Q: The target is a segment of intraflagellar transport protein 122 homolog, a eukaryotic protein involved in transport within cilia.

Target sequence: MRAVKLWVDNVRDKDQNPQCIYDLAFHPEGKLLIVTAGSRVLVYDSSDGRVQQTLKGHRDLVYCLSYTRDGSRFASGGADKTVIIWDAESGEGVLKYTHNDSIQCLAYSPVSQLLLSCTSSDIG

Starting minibinder: MKFHIIDPNGNSLELDVDDSEEEFSEEEKEELYREIMRRMPNFSPRAAGDAFQLIMDAFEAARRRRQ

Co-folded model of the target and the binder:
């Protein structure tokens, strides 16, 4: 098996400094790629690397992303202690949850629309 | 470790589960399942099973990273 380079994009913040990417996820059918970019979520066309949408709603770094099995929604979460659930087609935030600490992981069920999130609040 | 299970209607459950390097015993698994059922009375048995499996998969992934 041999990898073939399709496209490259350099993710930058508003000041043109390099932006760390903490997570990415493909739409289940592979047509879209979502990527964390600071407090934003970028939605790429998978075939040509064009940014289709830039999703803004988080107030600090986004660490994690997950799509539903059917691709109708995805979730993002991060340092602002919130989980946002987005409608994948419209790009609108449909639900927002606030926890007591940064969101460290997100995972949608492979068989349902249940979402698991976890935080790093290990207070001893 | 704190987990939240969020359903598509916006209902949520918070669980505080000890994370361990060791696998859960069958007794611990059953207790976790009963806690999910108690805390989410609107969950069907299938939805509760999905939530349980999500939590188990998250612990397995975390344990694998520590190795």
């Amino acid at each position: 098996m041999r990898a073939v380079k399709l496209w490259v994009d350099n993710v930058r913040d508003k000041d043109q400094n390099p932006q760390c990417i903490y997570d990415l996820a493909f739409h289940p059918e592979g047509k879209l790629l979502i990527v964390t970019a600071g407090s934003r979520v970028l939605v790429y066309d998978s075939s040509d690397g064009r940014v289709q949408q830039t999703l803004k709603g988080h107030r600090d770094l986004v660490y994690c992303l997950s799509y539903t099995r059917d691709g109708s929604r995805f979730a993002s979460g991060g340092a602002d202690k919130t989980v946002i659930i987005w409608d994948a087609e419209s790009g609108e935030g449909v639900l927002k949850y606030t926890h007591n600490d940064s969101i460290q992981c997100l995972a949608y069920s492979p068989v349902s629309q249940l979402l698991l999130s976890c935080t790093s609040s290990d207070i001893g | 470790m704190k987990f939240h299970i969020i359903d598509p209607n916006g209902n949520s459950l918070e669980l505080d589960v000890d994370d361990s390097e060791e696998e859960f015993s069958e007794e611990e698994k059953e207790e976790l399942y009963r806690e999910i059922m108690r805390r989410m009375p609107n969950f069907s048995p299938r939805a509760a099973g999905d939530a349980f499996q999500l939590i188990m998969d998250a612990f397995e992934a975390a344990r694998r990273r520590r190795q």

Where does the binder sit?

A: Its first strand pairs with the target strand running from L115 to T119, and its second helix lies over target L114 and L116. Target Y97, H99 and the loop from S109 to Q113 border the site. All structures and effects here are computed, by comparing predicted interfaces, and none is measured.

Q: What does I6->L + D50->E do to the binder?

A: I6 rests against target Y97 and L115 and pairs with the L115 backbone, while D50 hydrogen-bonds to target S112. The change is predicted to be tolerated, and the starting design stays. L6 keeps the pairing and Y97 but loses the L115 packing. The longer E50 adds target S109 and V111, while binder G10 and L54 let go of Y97 and L114, respectively. Gains and losses may cancel.

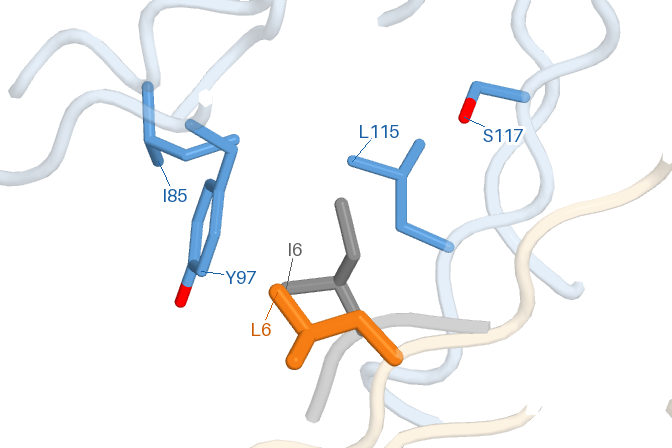
I6->L near target Y97 and L115, with the old side chain gray, the new one orange and target residues blue. Here and below, any dashes link polar atoms that lie close in one sampled model; the text goes by what most predictions agree on, which may be fewer bonds.

Q: What about N11->V?

A: N11, in the binder's second strand, has no lasting contact with the target. Predicted binding is essentially unchanged, and the substitution is not kept. Valine makes no steady contact either, which probably explains the indifference.

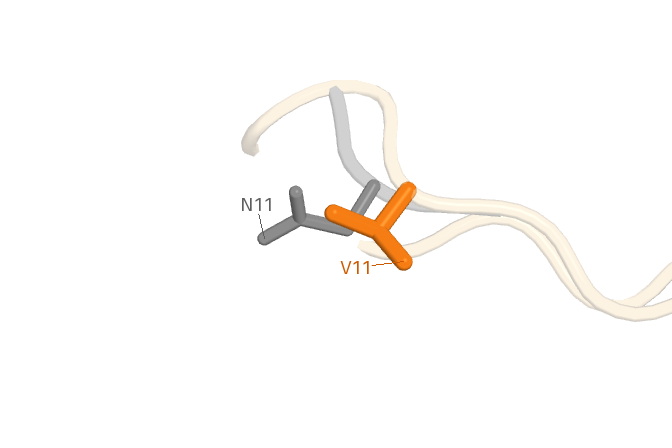
N11->V, with no target residue close enough to show.

Q: And I6->Q + A51->I?

A: I6 touches target Y97 and L115, and A51, in the second helix, only grazes target L114. This pair is predicted to boost binding and becomes the best design so far. Q6 retains Y97 and the backbone pairing, I51 packs against L114, and binder H4 gains a hydrogen bond to target T119, though binder G10, L54 and I55 each give up a contact. The larger hydrophobic side chain may cover L114 better, but neither substitution is tested alone.

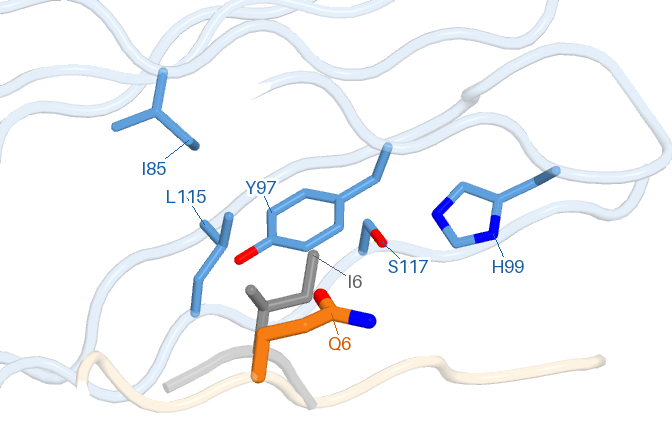
I6->Q beside target Y97, H99 and L115.

Q: How does H4->Y + D50->H fare?

A: H4 hydrogen-bonds to target H99 and T119, lies against H99 and S117, and pairs with the S117 backbone. D50 bonds to target S112. The pair is predicted to be severely damaging and is dropped. No reliable bound arrangement emerges. Tyrosine may be too long for the histidine's polar niche, or H50 may replace the carboxylate poorly.

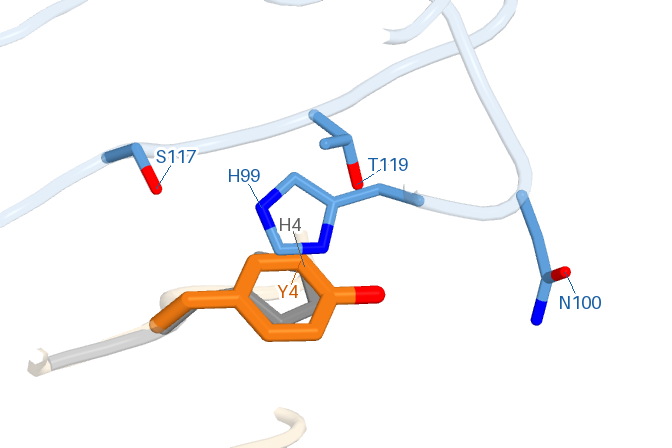
H4->Y among target H99, S117 and T119.

Q: What happens with K2->R?

A: K2 pairs through its backbone with target T119. Arginine is predicted to be advantageous and is carried forward. R2 makes the same backbone bond, and binder D50 now also touches target L114. The gain belongs to this substitution, but the local contacts do not explain it.

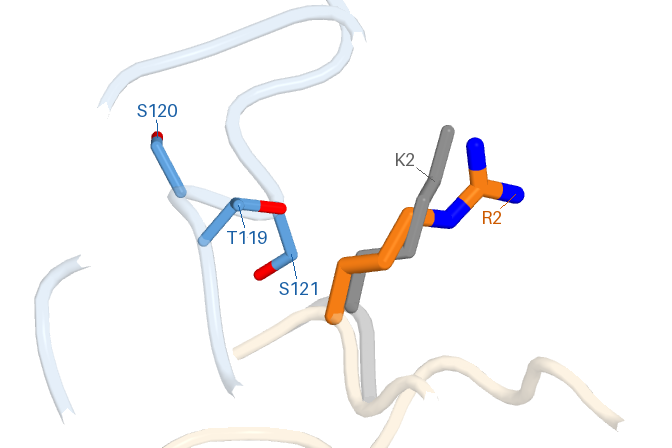
K2->R near target T119, S120 and S121.

Q: What does I5->V + L54->M bring?

A: I5 contacts target L114 and L116, and L54 sits on target A107, S109 and L116. The combination is predicted to be tolerated, leaving the best design so far in place. The smaller V5 keeps only L114, while M54 trades A107 for L114. Both remain hydrophobic and both target leucines stay covered, which may be enough.

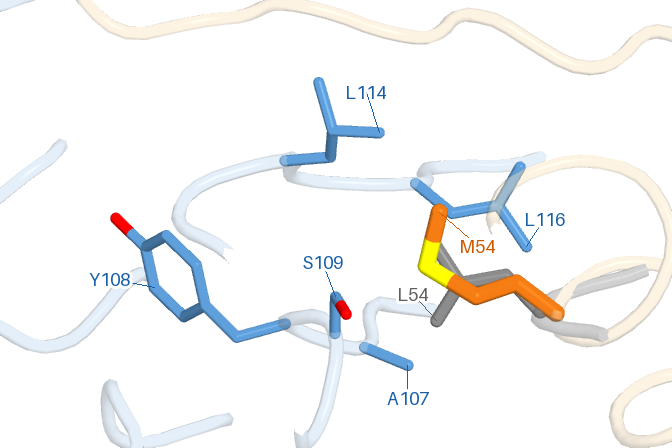
L54->M beside target A107, S109, L114 and L116.

Q: And E28->Q?

A: E28 lies in the binder's first helix, without steady target contact. Removing its charge is predicted to be neutral, so glutamate stays. Q28 also makes no lasting contact, suggesting that this charge matters little to the interface.

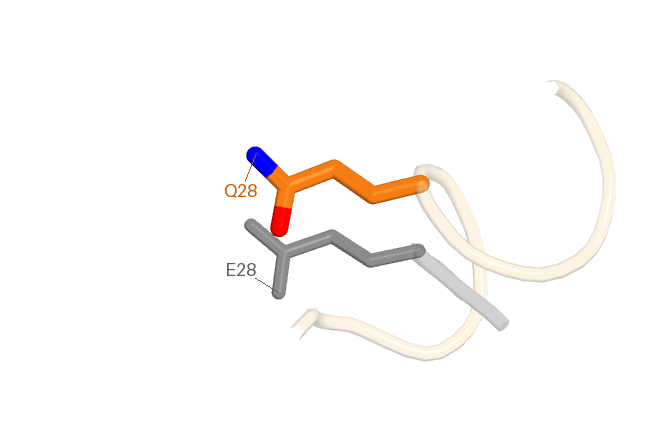
E28->Q, with no target residue near enough to draw.

Q: What comes of F3->L + I51->A?

A: F3 lies against target L116 and C118, and I51 against target L114. This step is predicted to diminish binding and is set aside. L3 reaches the same partners, but A51 hardly meets L114. Binder D50 loses its hold on target S112 and L114, although binder L54 picks up L114. Both substitutions shrink hydrophobic side chains, so looser packing is a plausible cause.

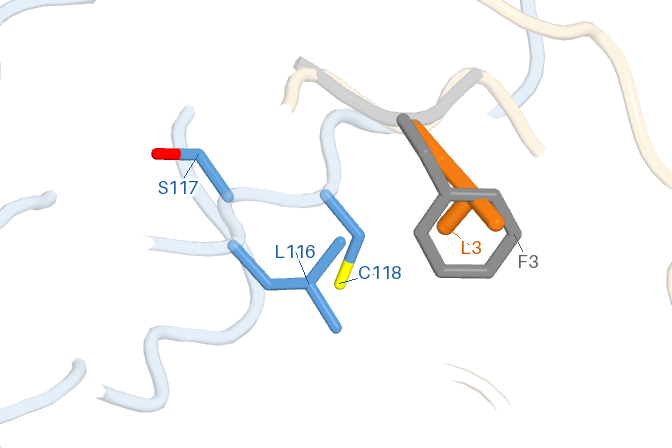
F3->L against target L116, S117 and C118.

Q: What about H4->Q + L54->H?

A: H4 bonds to target H99, T119 and the S117 backbone, while L54 contacts target A107, S109 and L116. Predicted binding diminishes sharply, and neither substitution is kept. The binder has no dependable modelled placement. Glutamine can hydrogen-bond but lacks the flat ring, and H54 puts a polar group against L116. Either could be responsible.

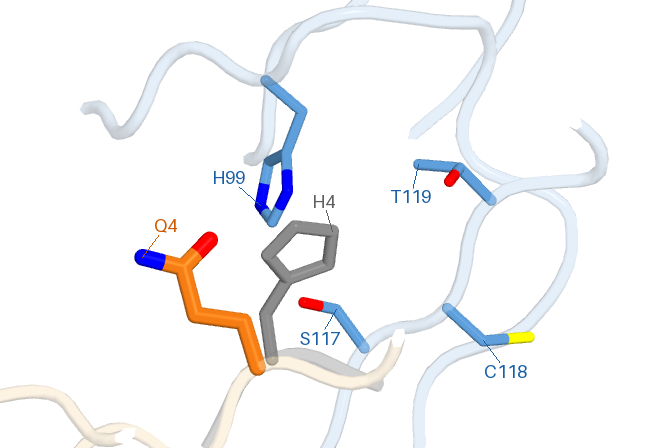
H4->Q near target H99, S117 and T119.

Q: How does I5->V + S44->P turn out?

A: I5 touches target L114 and L116, whereas S44, in a binder loop, has no steady partner on the target. Together they are predicted to be advantageous, giving a new best design so far. V5 again keeps just L114, and P44 makes no lasting contact, so the contacts do not account for the gain. Proline might stiffen the approach to the second helix, but its effect is not isolated.

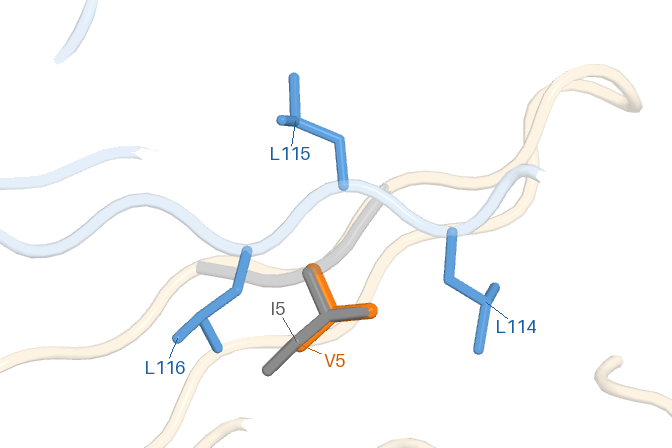
I5->V beside target L114, L115 and L116.

Q: And I51->A + L54->M?

A: In the current design, I51 only brushes target L114, and L54 contacts target S109 and L116. The pair is predicted to be strongly damaging and is discarded. A51 remains marginal at L114, while M54 spreads onto target Y108, L114 and L115 as well, so more contact need not mean a better interface. Methionine was tolerated earlier with I51 present, and both steps restoring A51 lose ground. This hints that bulk at 51 helps, perhaps by supporting the helix's position.

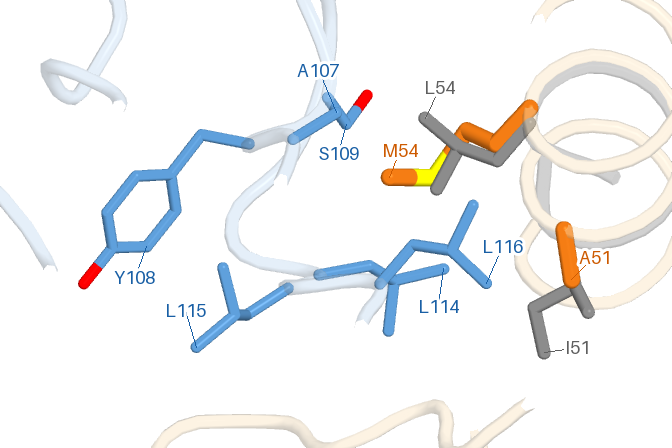
L54->M + I51->A near target Y108, S109, L114 and L116.

Q: What does P41->R do?

A: P41 sits in a binder loop and makes no steady contact with the target. The substitution is predicted to boost binding, and it joins the best design so far. R41 has no steady partner either. A change in loop shape or overall charge could contribute, but the contacts offer no explanation.

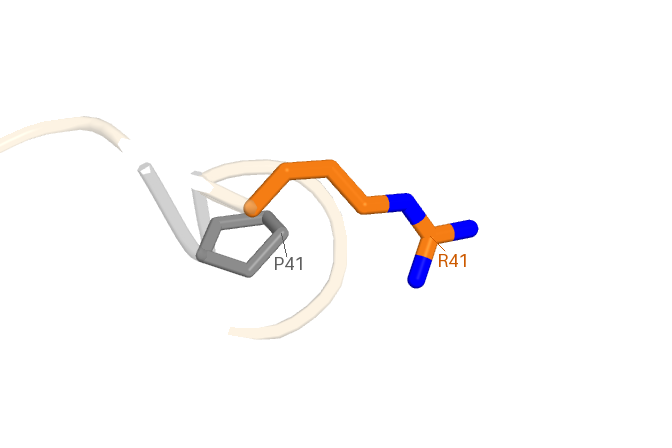
P41->R, with no target residue within drawing range.

Q: What about M1->Y + F3->Y?

A: M1 skims target C118, T119 and S121, and F3 rests on target L116 and C118. The prediction is a steep loss of binding, so both originals stay. No trustworthy complex is modelled. The hydroxyl of Y3 may be unwelcome on this nonpolar patch, though the bulky ring at position 1 could also interfere.

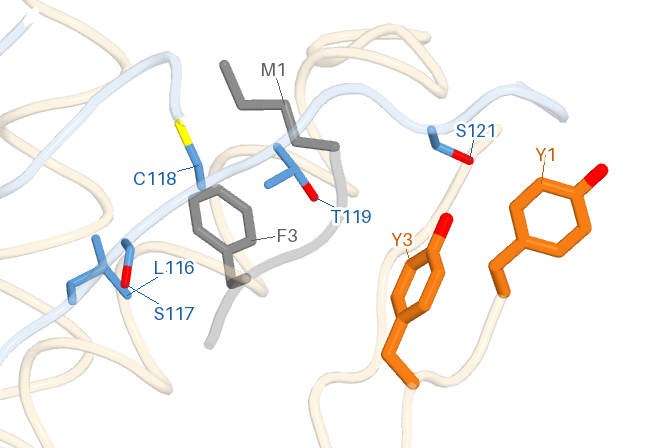
F3->Y + M1->Y laid onto the earlier design's pose, near target L116, C118, T119 and S121.

Q: And Q6->A + L54->M?

A: Q6 lies against target Y97 and pairs with the target L115 backbone, while L54 touches target S109 and L116. This is predicted to be damaging and is not retained. A6 keeps the pairing but loses Y97, and binder H4 loses its bond to target T119. M54 again adds Y108, L114 and L115, and binder M1 and V5 gain target C118 and L116, respectively. Isoleucine, leucine and glutamine all reach Y97, so alanine may be too short, although methionine could share the blame.

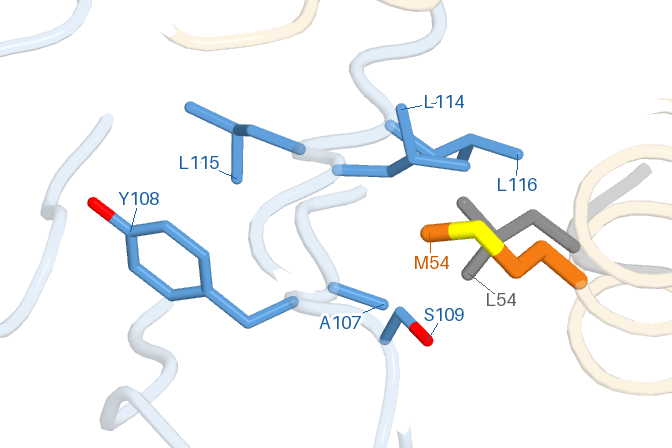
L54->M among target Y108, S109, L114, L115 and L116.

Q: What happens with R2->Y + F3->E?

A: R2 pairs with the target T119 backbone, and F3 covers target L116 and C118. These substitutions are predicted to diminish binding greatly and are dropped. The binder's placement becomes uncertain. A carboxylate against a nonpolar surface is probably costly, and losing the favorable arginine may add to that.

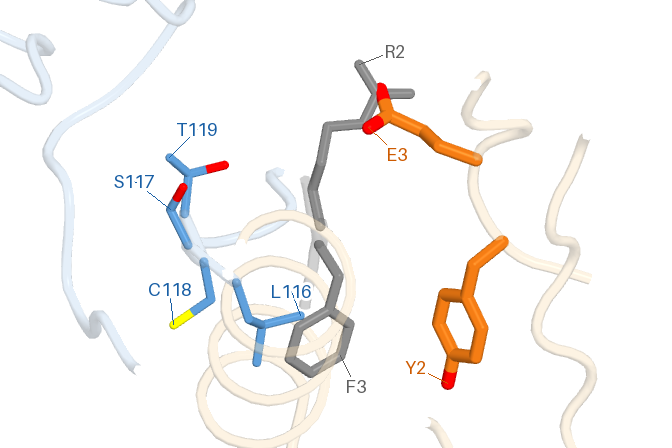
R2->Y + F3->E laid onto the earlier design's pose, beside target L116, C118 and T119.

Q: And F3->N + P8->S?

A: F3 contacts target L116 and C118, and P8, just past the first strand, touches target Q113. The pair is predicted to be highly damaging, so the best design so far stands. Again, no credible bound arrangement appears. Small, polar asparagine would cover the patch poorly, and serine may loosen the turn that proline holds.

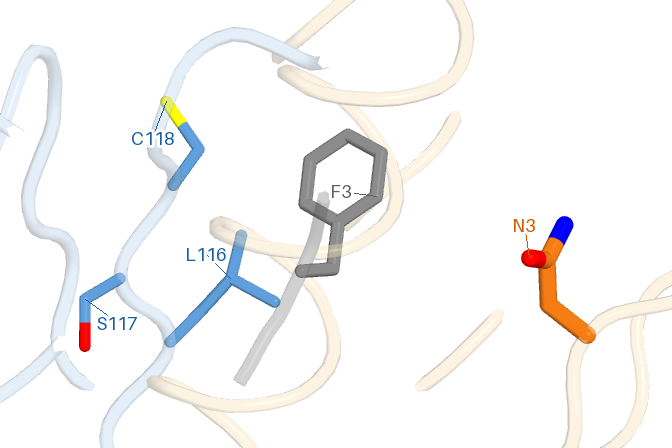
F3->N laid onto the earlier design's pose, near target L116, S117 and C118.

Q: Which design is best overall?

A: The one carrying K2->R + I5->V + I6->Q + P41->R + S44->P + A51->I. It is predicted to bind far better than the starting design, with a confidently modelled interface.

Final sequence: MRFHVQDPNGNSLELDVDDSEEEFSEEEKEELYREIMRRMRNFPPRAAGDIFQLIMDAFEAARRRRQ

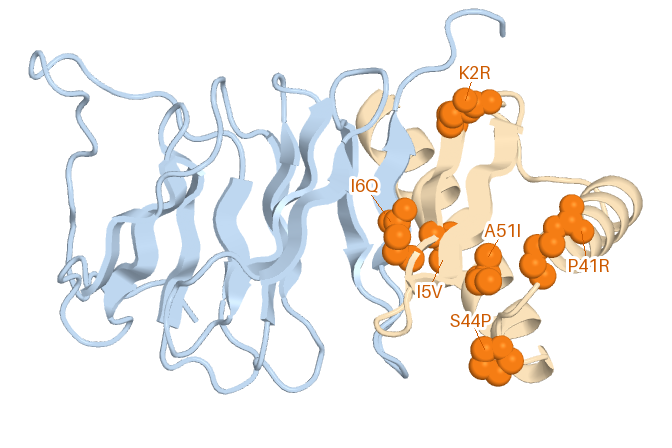
The final complex, with the target pale blue, the binder pale orange and side chains that differ from the start as orange spheres.

Q: What does this target want from a binder?

A: The predictions favor a strand whose positions 2, 4 and 6 pair with the backbone of target T119, S117 and L115. Along it, they favor arginine at 2, phenylalanine at 3 over target L116 and C118, histidine at 4 between target H99 and T119, and a side chain at 6 long enough to reach target Y97.

Around target L114 and L116, they favor hydrophobic residues: valine or isoleucine at 5, phenylalanine at 43 and leucine at 54, with isoleucine nearby at 51. An acidic residue at 50 suits target S109 and S112, and P8 rests on target Q113. R41 and P44 belong to the favored design without steady target contact.

The predictions disfavor polar or charged side chains at 3, replacing H4, histidine at 50 or 54, and alanine at 6 or 51. All these warnings come from paired substitutions, so each position's share remains uncertain.